The target is 2,3-dihydroxy-2,3-dihydro-p-cumate dehydrogenase from Gammaproteobacteria.

Target sequence: MKVALVTGGTRGIGLSIVELLAQEANLRVITCGTKPQPGVEFPEQVEYVQCDISHSNSVTAMIDQIIAVHSKIDILVNNAGISHVKPNGRFLIEDLEEQTWHQVLNTNLSGAFYTCKQVIPHMKKNRYGRIINISSASARFGGILASVDYISSKAGLIGLTKGLAYELRGCGITVNSVAPGRIDTDMIADAKLSDEWAEQHVPLGRLGRGEDIAGAVLFLISKHADYVHGVTLDCNGGWVIT

Starting minibinder: MDYYSPEEREELRELPPALKFAEAVAKKAGNEDGTVSVDELYDVDPDDLDDDDIDNKAEAKRMLIAVILE

Backbone model:
């Protein structure tokens, strides 16, 4: 039985990852969010832990609890993230509040650092680990509506991936990122978003779905990805080619 | 050099239902600067918004989420 932790798995891309991984045989899935309850119903093989990933103490408490019950964490998916928007466009650099900058970086980047810091020693002990950082297409090209706090935080995850991949030698641990494009995660089976932009600008002709990102994660944690280490997998339908 | 065509930029700025949805969420939350966090966006029930100019609030929410988390 392998143990997976997916941060921020109660909604959006994170929920799609949790749902797909929960279908895997011999995989226990743990996820977290900031609220006392997840706000969604999970199948029996999914556990929820309240955790504010932007706070190191909260992360330590969550990891200690998981290790006490499950003895290990084999898979870590750093998906938790936040952003902010205003109706008339992205925040210009001179208008972006410093508090917002800190909040976004503390969650999107420092949170992944905190989880990696606490989890990697356990993966080293077991000589097995799979770490997936959920980045963004905007980290590659600068975004359209994303502001520099979000972009910087998601680009920082690529740097974290590379640095850890170089550092983790002979441990049986791989570290990679996935960089999603524009993803419609709340799609009901027959209520596809009508998006003329995607039809004209995304070579595959559609927005991505949460299951597209979850499938990339599933590949990267599988034995078929044992030689994939330190890369960022662009999962954007051909919208951004690096 | 721009990474996007003028048409791409115009389309993204001209997603009126998604932008109107963001405005309605900011108004409901009482956010004086018009800013909407991703948490506020996920937490809002589209049907609770008091804005008759948005024809399909559920689609507007989904589109805004897809765009802001690109």
């Amino acid at each position: 039985m392998k143990v997976a932790l997916v941060t921020g798995g109660t909604r959006g891309i994170g929920l799609s990852i949790v749902e797909l991984l929960a279908q895997e045989a011999n995989l226990r899935v743990i996820t977290c969010g900031t609220k006392p309850q997840p706000g969604v119903e999970f199948p029996e093989q999914v556990e929820y832990v309240q955790c504010d990933i932007s706070h190191s103490n909260s992360v330590t408490a969550m990891i200690d609890q998981i290790i006490a019950v499950h003895s290990k964490i084999d898979i870590l998916v750093n998906n938790a993230g936040i952003s902010h928007v205003k109706p008339n466009g992205r925040f210009l650099i001179e208008d972006l509040e410093e508090q917002t900058w800190h909040q976004v970086l503390n969650t999107n980047l420092s949170g992944a650092f905190y989880t990696c810091k606490q989890v990697i020693p356990h993966m080293k002990k077991n000589r097995y680990g799979r770490i997936i950082n959920i980045s963004s297409a905007s980290a590659r090209f600068g975004g359209i509506l994303a502001s520099v706090d979000y972009i910087s935080s998601k680009a920082g995850l690529i740097g974290l991936t590379k640095g850890l991949a170089y550092e983790l030698r002979g441990c049986g641990i791989t570290v990679n990122s996935v960089a999603p494009g524009r993803i419609d995660t709340d799609m009901i089976a027959d209520a596809k978003l009508s998006d003329e932009w995607a039809e004209q600008h995304v070579p595959l002709g559609r927005l991505g779905r949460g299951e597209d990102i979850a499938g990339a994660v599933l590949f990267l944690i599988s034995k078929h990805a044992d030689y994939v280490h330190g890369v960022t997998l662009d999962c954007n339908g051909g919208w951004v080619i690096t | 050099m721009d990474y996007y065509s003028p048409e791409e930029r115009e389309e993204l700025r001209e997603l009126p239902p998604a932008l109107k949805f963001a405005e309605a969420v900011a108004k409901k939350a009482g956010n004086e600067d018009g800013t909407v966090s991703v948490d506020e966006l996920y937490d809002v029930d589209p049907d609770d918004l008091d804005d008759d100019d948005i024809d399909n609030k559920a689609e507007a929410k989904r589109m805004l989420i897809a765009v802001i988390l690109e």

All structures and changes in binding described here are computational predictions, untested by experiment.

## Step 1: positions 37, 59 and 62

S37->Q, E59->R and R62->T leave the modelled interface about level with the starting design, which remains the reference. Originally, binder S37 grazes target S83 and H84, E59 rests against target L193, and R62 forms a salt bridge with target D184. Threonine cannot make that bridge, but the variant's placement is too uncertain to interpret.

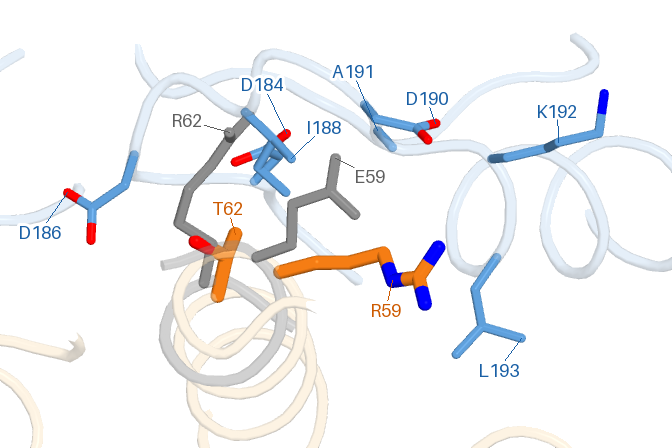
R62->T and E59->R near target D184, D186 and L193, with old side chains gray, new ones orange and target residues blue. The close-ups each come from a single predicted structure, whose polar contacts are dashed; some don't hold up in repeat predictions, and the text doesn't count them.

## Step 2: positions 23 and 42

With E23->A and Y42->M, the modelled interface is essentially unchanged, and neither is kept. Alanine touches target P87 as glutamate did. In the second helix, methionine retains tyrosine's contact with target R11 but misses G12, while binder D43 gains a salt bridge to R11, possibly compensating.

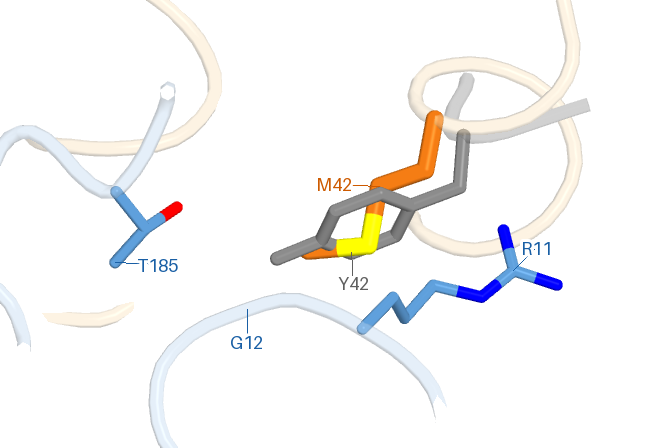
Y42->M beside target R11 and G12.

## Step 3: position 59

E59->D makes no appreciable difference to the modelled interface, so the reference stands. The shorter acid in the third helix still touches target L193 and adds hydrogen bonds to S194 and the backbone of K192 and L193. Binder R62, however, loses its hydrogen bond to target A191 and its contact with L193, so gains and losses may cancel.

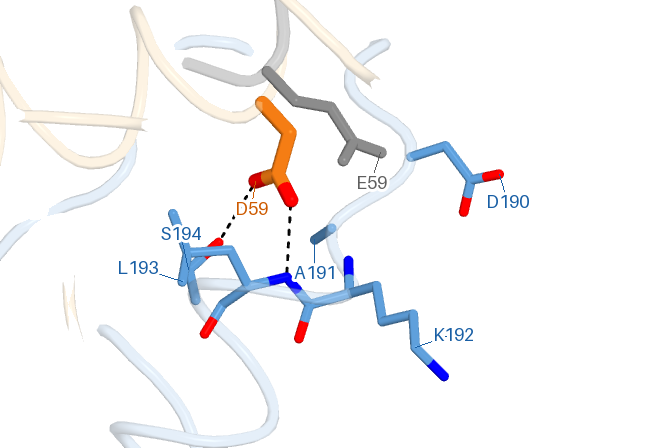
E59->D among target A191, K192, L193 and S194.

## Step 4: positions 2 and 67

The substitutions D2->K and V67->A improve the modelled interface, and both enter the reference. Neither residue at position 2 engages the target consistently. In the third helix, alanine gives up valine's contact with target L145 but keeps R182, and binder E70 now lies against target G143 and I144. A smaller side chain may let the binder's tail settle, though the charge reversal could also contribute.

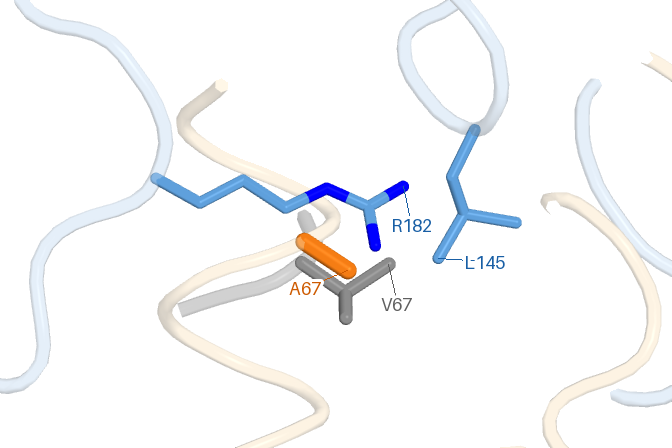
V67->A next to target L145 and R182.

## Step 5: positions 16, 23 and 35

P16->E, E23->A and T35->V together improve the modelled interface and are carried forward. Position 16 has no lasting target contact before or after, and position 23 still meets target P87. Binder V35 lies against target H84 and F91 as threonine did, and replacing a hydroxyl with a methyl plausibly suits those rings.

The first helix also gains contacts: E8 pairs with target R90, E11 reaches I144, and L19 reaches L145. Removing proline could steady this helix, but no substitution can be credited alone.

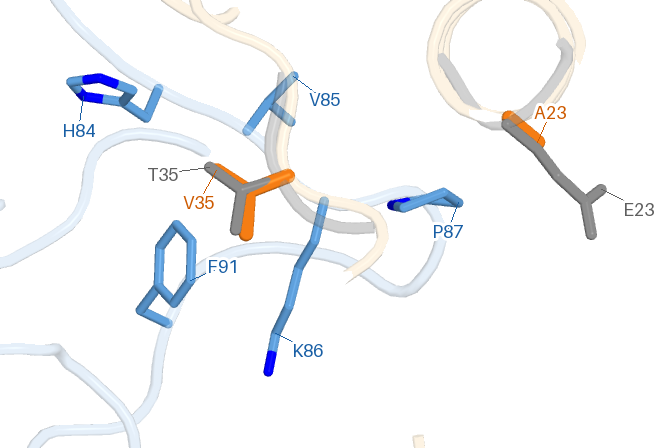
T35->V and E23->A near target H84, P87 and F91.

## Step 6: positions 36 and 42

The modelled interface deteriorates sharply with V36->N and Y42->H, and both are discarded. In the reference, the binder's V36 loop makes a backbone hydrogen bond with target V85, and Y42 covers target R11 and G12. The variant cannot be placed reliably, so its contacts offer no explanation.

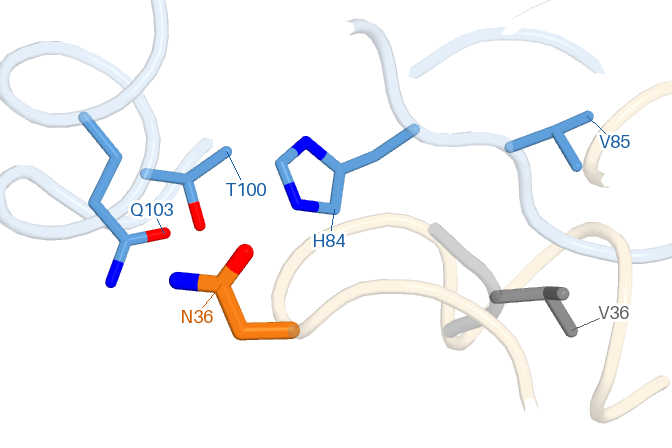
V36->N near target H84 and V85, with the variant overlaid on the reference pose.

## Step 7: positions 37, 69 and 70

S37->I, L69->N and E70->R cause a large deterioration of the modelled interface and are dropped. Binder S37 only skims the target, whereas L69 nestles against target Y150 and E70 against R182 and W239. Asparagine removes a hydrophobic side chain, and arginine would bring positive charge toward R182. Either could hurt, though no dependable pose emerges.

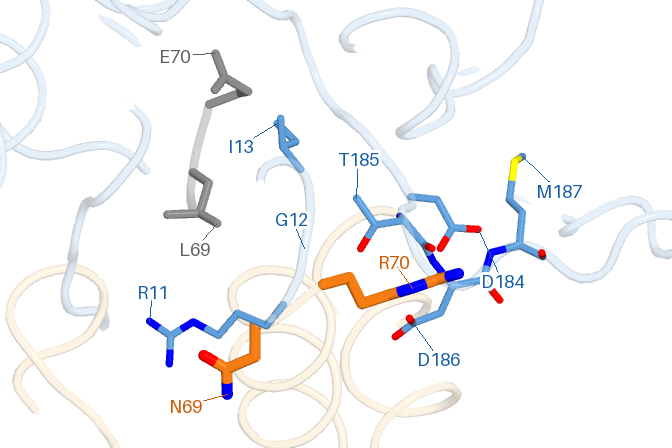
E70->R and L69->N overlaid on the reference pose, with target R11, D184 and D186 among the residues drawn.

## Step 8: positions 39 and 69

Under D39->L and L69->I, the modelled interface deteriorates markedly, and the reference stays. Leucine cannot reproduce binder D39's salt bridge with target R11. Isoleucine remains hydrophobic, but branches nearer the backbone and may fit target Y150 poorly. These are inferences, since the variant's position is uncertain.

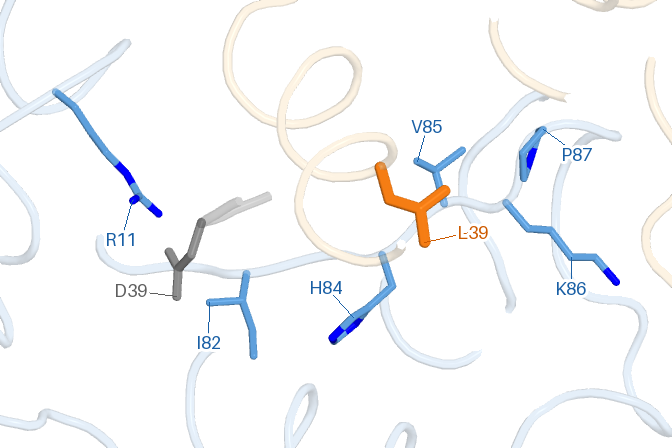
D39->L overlaid on the reference pose, with target R11, I82 and H84.

## Step 9: positions 8, 19 and 70

E8->D, L19->E and E70->D make the modelled interface deteriorate, so none is retained. The shorter D8 loses the salt bridge to target R90. E19 keeps target P87 but loses L145, a hydrophobic partner better suited to leucine. D70 stays against target R182 and W239, adding a salt bridge to R182 and backbone hydrogen bonds with S136, A137 and S138. The cost may therefore lie in the first helix.

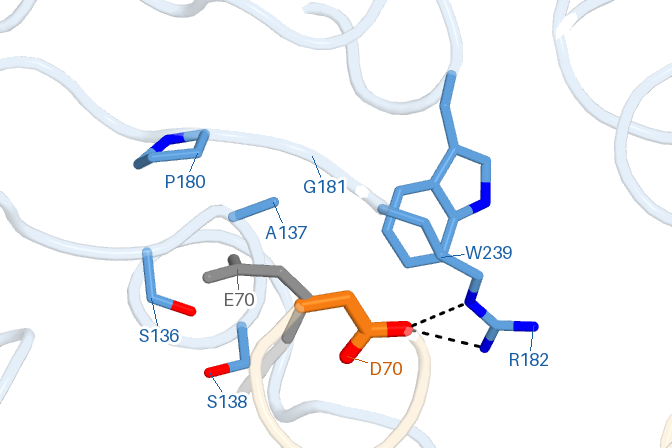
E70->D among target S136, A137, S138, R182 and W239.

## Step 10: positions 23 and 36

A steep deterioration of the modelled interface follows A23->M and V36->S, and both are set aside. Binder A23 had touched target P87, and V36 had bonded to the V85 backbone. The variant has no trustworthy pose. Serine could in principle make the same bond, so valine may help by shaping the loop, although methionine's effect cannot be separated.

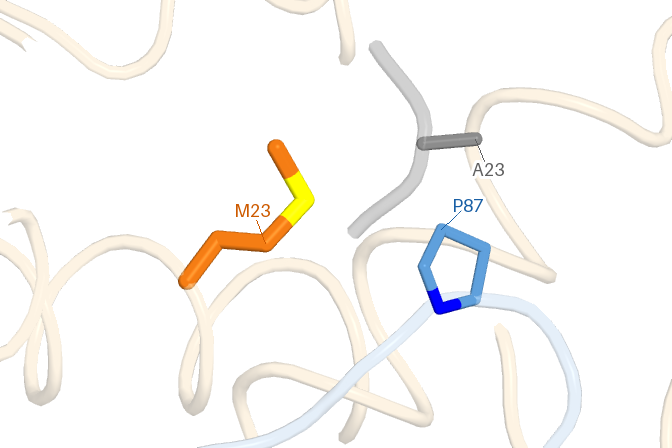
A23->M beside target P87, overlaid on the reference pose.

## Step 11: positions 8 and 43

E8->G and D43->E leave the modelled interface much as it was and are not adopted. The longer acid at 43 preserves the salt bridge with target K35. Glycine forfeits the bridge to target R90, suggesting that this pairing is dispensable here and may not explain step 9.

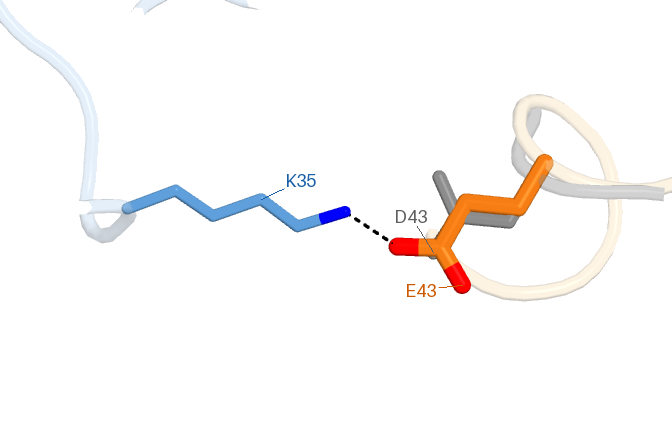
D43->E facing target K35.

## Step 12: positions 22 and 68

The modelled interface improves with A22->V and I68->L, which join the reference. In the first helix, A22 only brushed target V85 and P87, while valine sits against V85, K86 and P87, plausibly filling spare room. Leucine at 68 retains isoleucine's hydrophobic partners, target V85 and L145. Binder Y4 also gains a hydrogen bond to the target N88 backbone. The two substitutions share the credit.

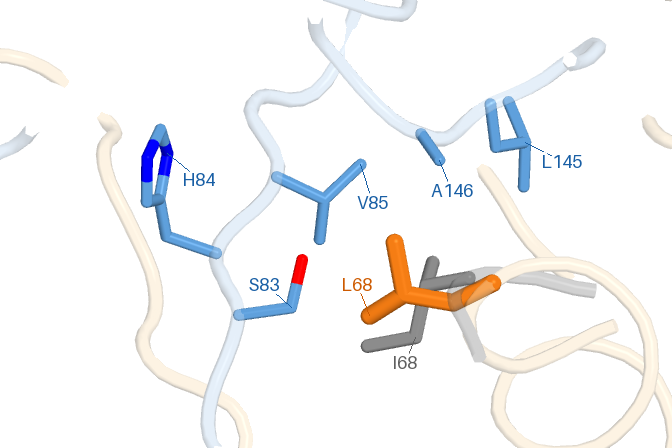
I68->L near target V85 and L145.

## Step 13: positions 3, 11 and 19

With Y3->I, E11->W and L19->E, the modelled interface deteriorates greatly, and all are rejected. I3 loses tyrosine's contact with target L92. W11 keeps target I144 and reaches R90, but the binder's E8 salt bridge to R90 and Y4 hydrogen bond to N88 disappear, perhaps through crowding. E19 still touches target P87, placing a charge against a nonpolar ring, as in step 9.

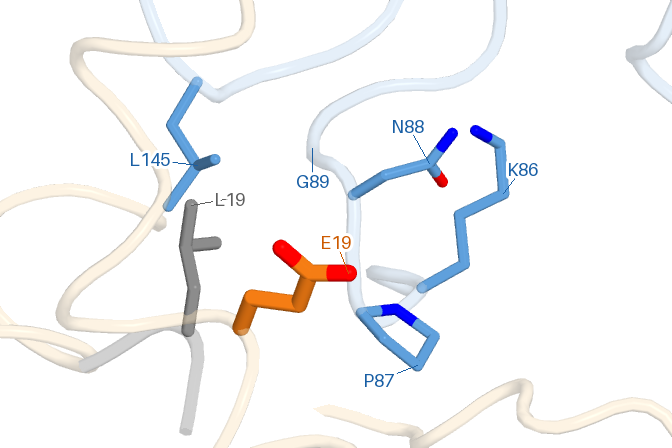
L19->E near target K86, P87 and L145.

## Step 14: position 3

Y3->G alone improves the modelled interface and becomes part of the reference. Tyrosine's contact with target L92 gives way to a hydrogen bond from the glycine backbone to target R90. Binder K2 takes over at L92, M1 meets target N88, and Y4 meets G89 while losing its bond to N88. Glycine's flexibility probably lets the N-terminus follow this target loop in a way that tyrosine or isoleucine cannot.

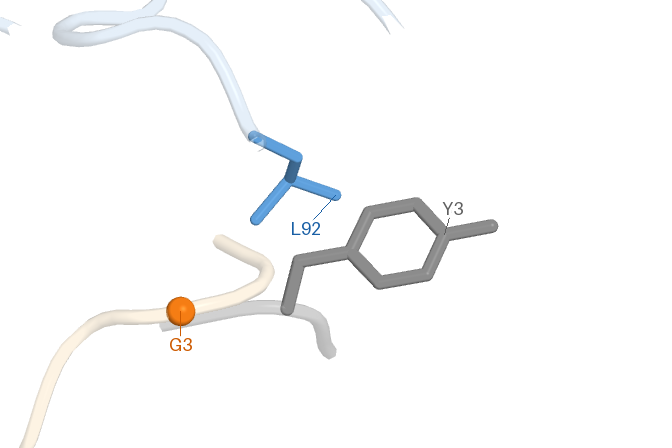
Y3->G beside target L92.

## Step 15: positions 4, 67 and 70

Y4->F, A67->P and E70->V bring a severe deterioration of the modelled interface and are not kept. Phenylalanine lacks the hydroxyl with which Y4 can bond to the target backbone at R90 and I144. Proline may distort the third helix beside target R182, and valine cannot form E70's salt bridge to that arginine. With no reliable pose, the cause remains open.

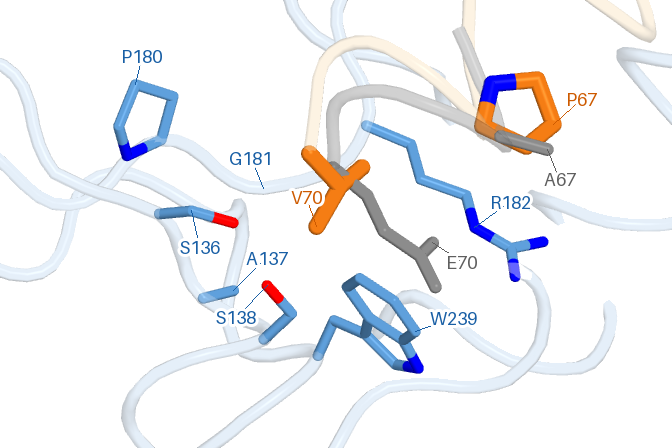
E70->V and A67->P near target S136, S138, R182 and W239.

## Step 16: positions 22 and 36

The modelled interface deteriorates heavily with V22->P and V36->I, leaving the reference in place. I36 preserves the backbone bond with target V85. P22 keeps target V85 and P87 but loses K86, while binder L15 and L19 lose target I144 and P87, respectively. Proline may disturb the first helix, though isoleucine is not ruled out.

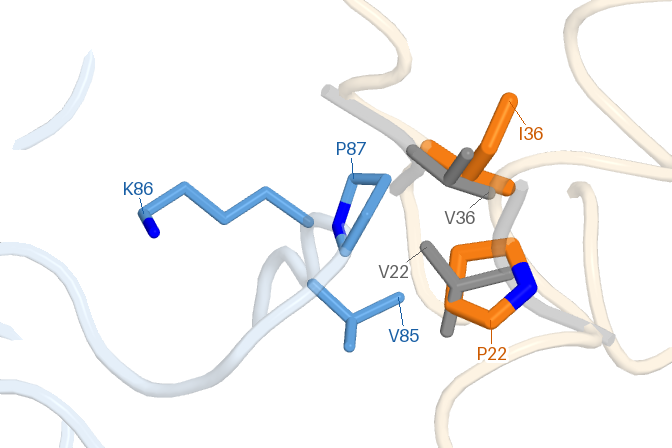
V22->P and V36->I along target V85, K86 and P87.

## Step 17: positions 11 and 38

E11->D and V38->T cause the modelled interface to deteriorate, and neither is retained. D11 still touches target I144, but loses the salt bridge to R182 and the hydrogen bond to W197, probably for lack of reach. T38 keeps valine's contacts with target I82 and S83 and adds a hydrogen bond to the S83 backbone. Binder M1, K2 and G3 also lose their target contacts.

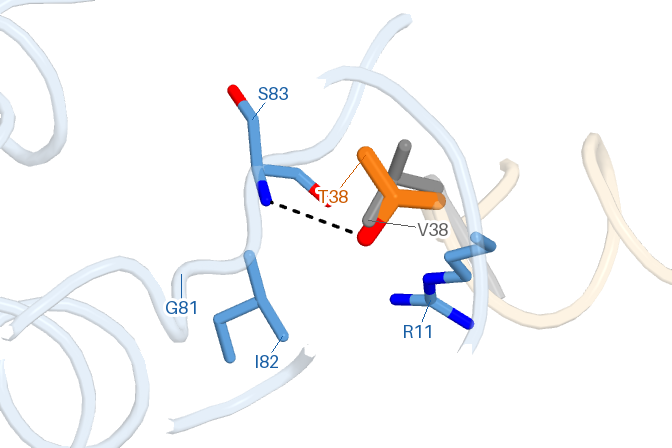
V38->T next to target I82 and S83.

## What the target favors

The best design comes from step 14, and its confidently modelled interface is greatly improved over the start. It carries D2->K, Y3->G, P16->E, A22->V, E23->A, T35->V, V67->A and I68->L.

Final sequence: MKGYSPEEREELRELEPALKFVAAVAKKAGNEDGVVSVDELYDVDPDDLDDDDIDNKAEAKRMLIAALLE

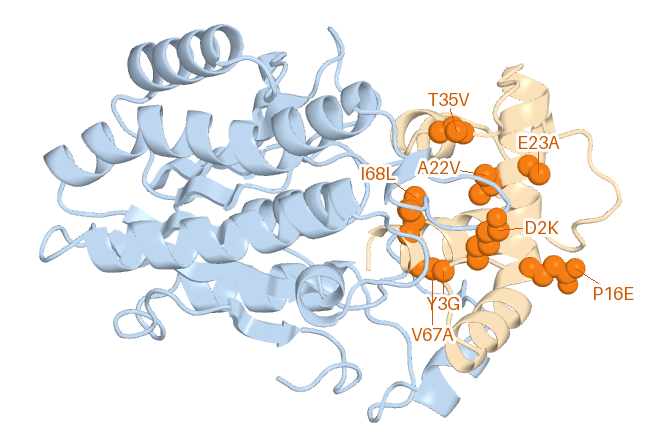
The final complex, with the target pale blue, the binder pale orange and substituted side chains as orange spheres.

The predictions favor nonpolar side chains along the target loop from I82 to F91: binder L19, V22, A23, V35 and V38, with V36 pairing backbone to backbone. Binder L68 covers target V85 and L145, and L69 meets Y150. A flexible G3 beside Y4 suits the region around target R90, and a small A67 fits beside R182.

Around these, the models favor complementary charges: glutamates at binder 11 and 70 for target R182, D39 for target R11, and an acid at 43 for target K35.

They argue against proline at 22 or 67, charge at 19, shortening or enlarging E11, replacing V36 or L69, and removing the acid at 39 or 70. Each of these warnings comes from combined substitutions, so the contribution of any one position remains an inference.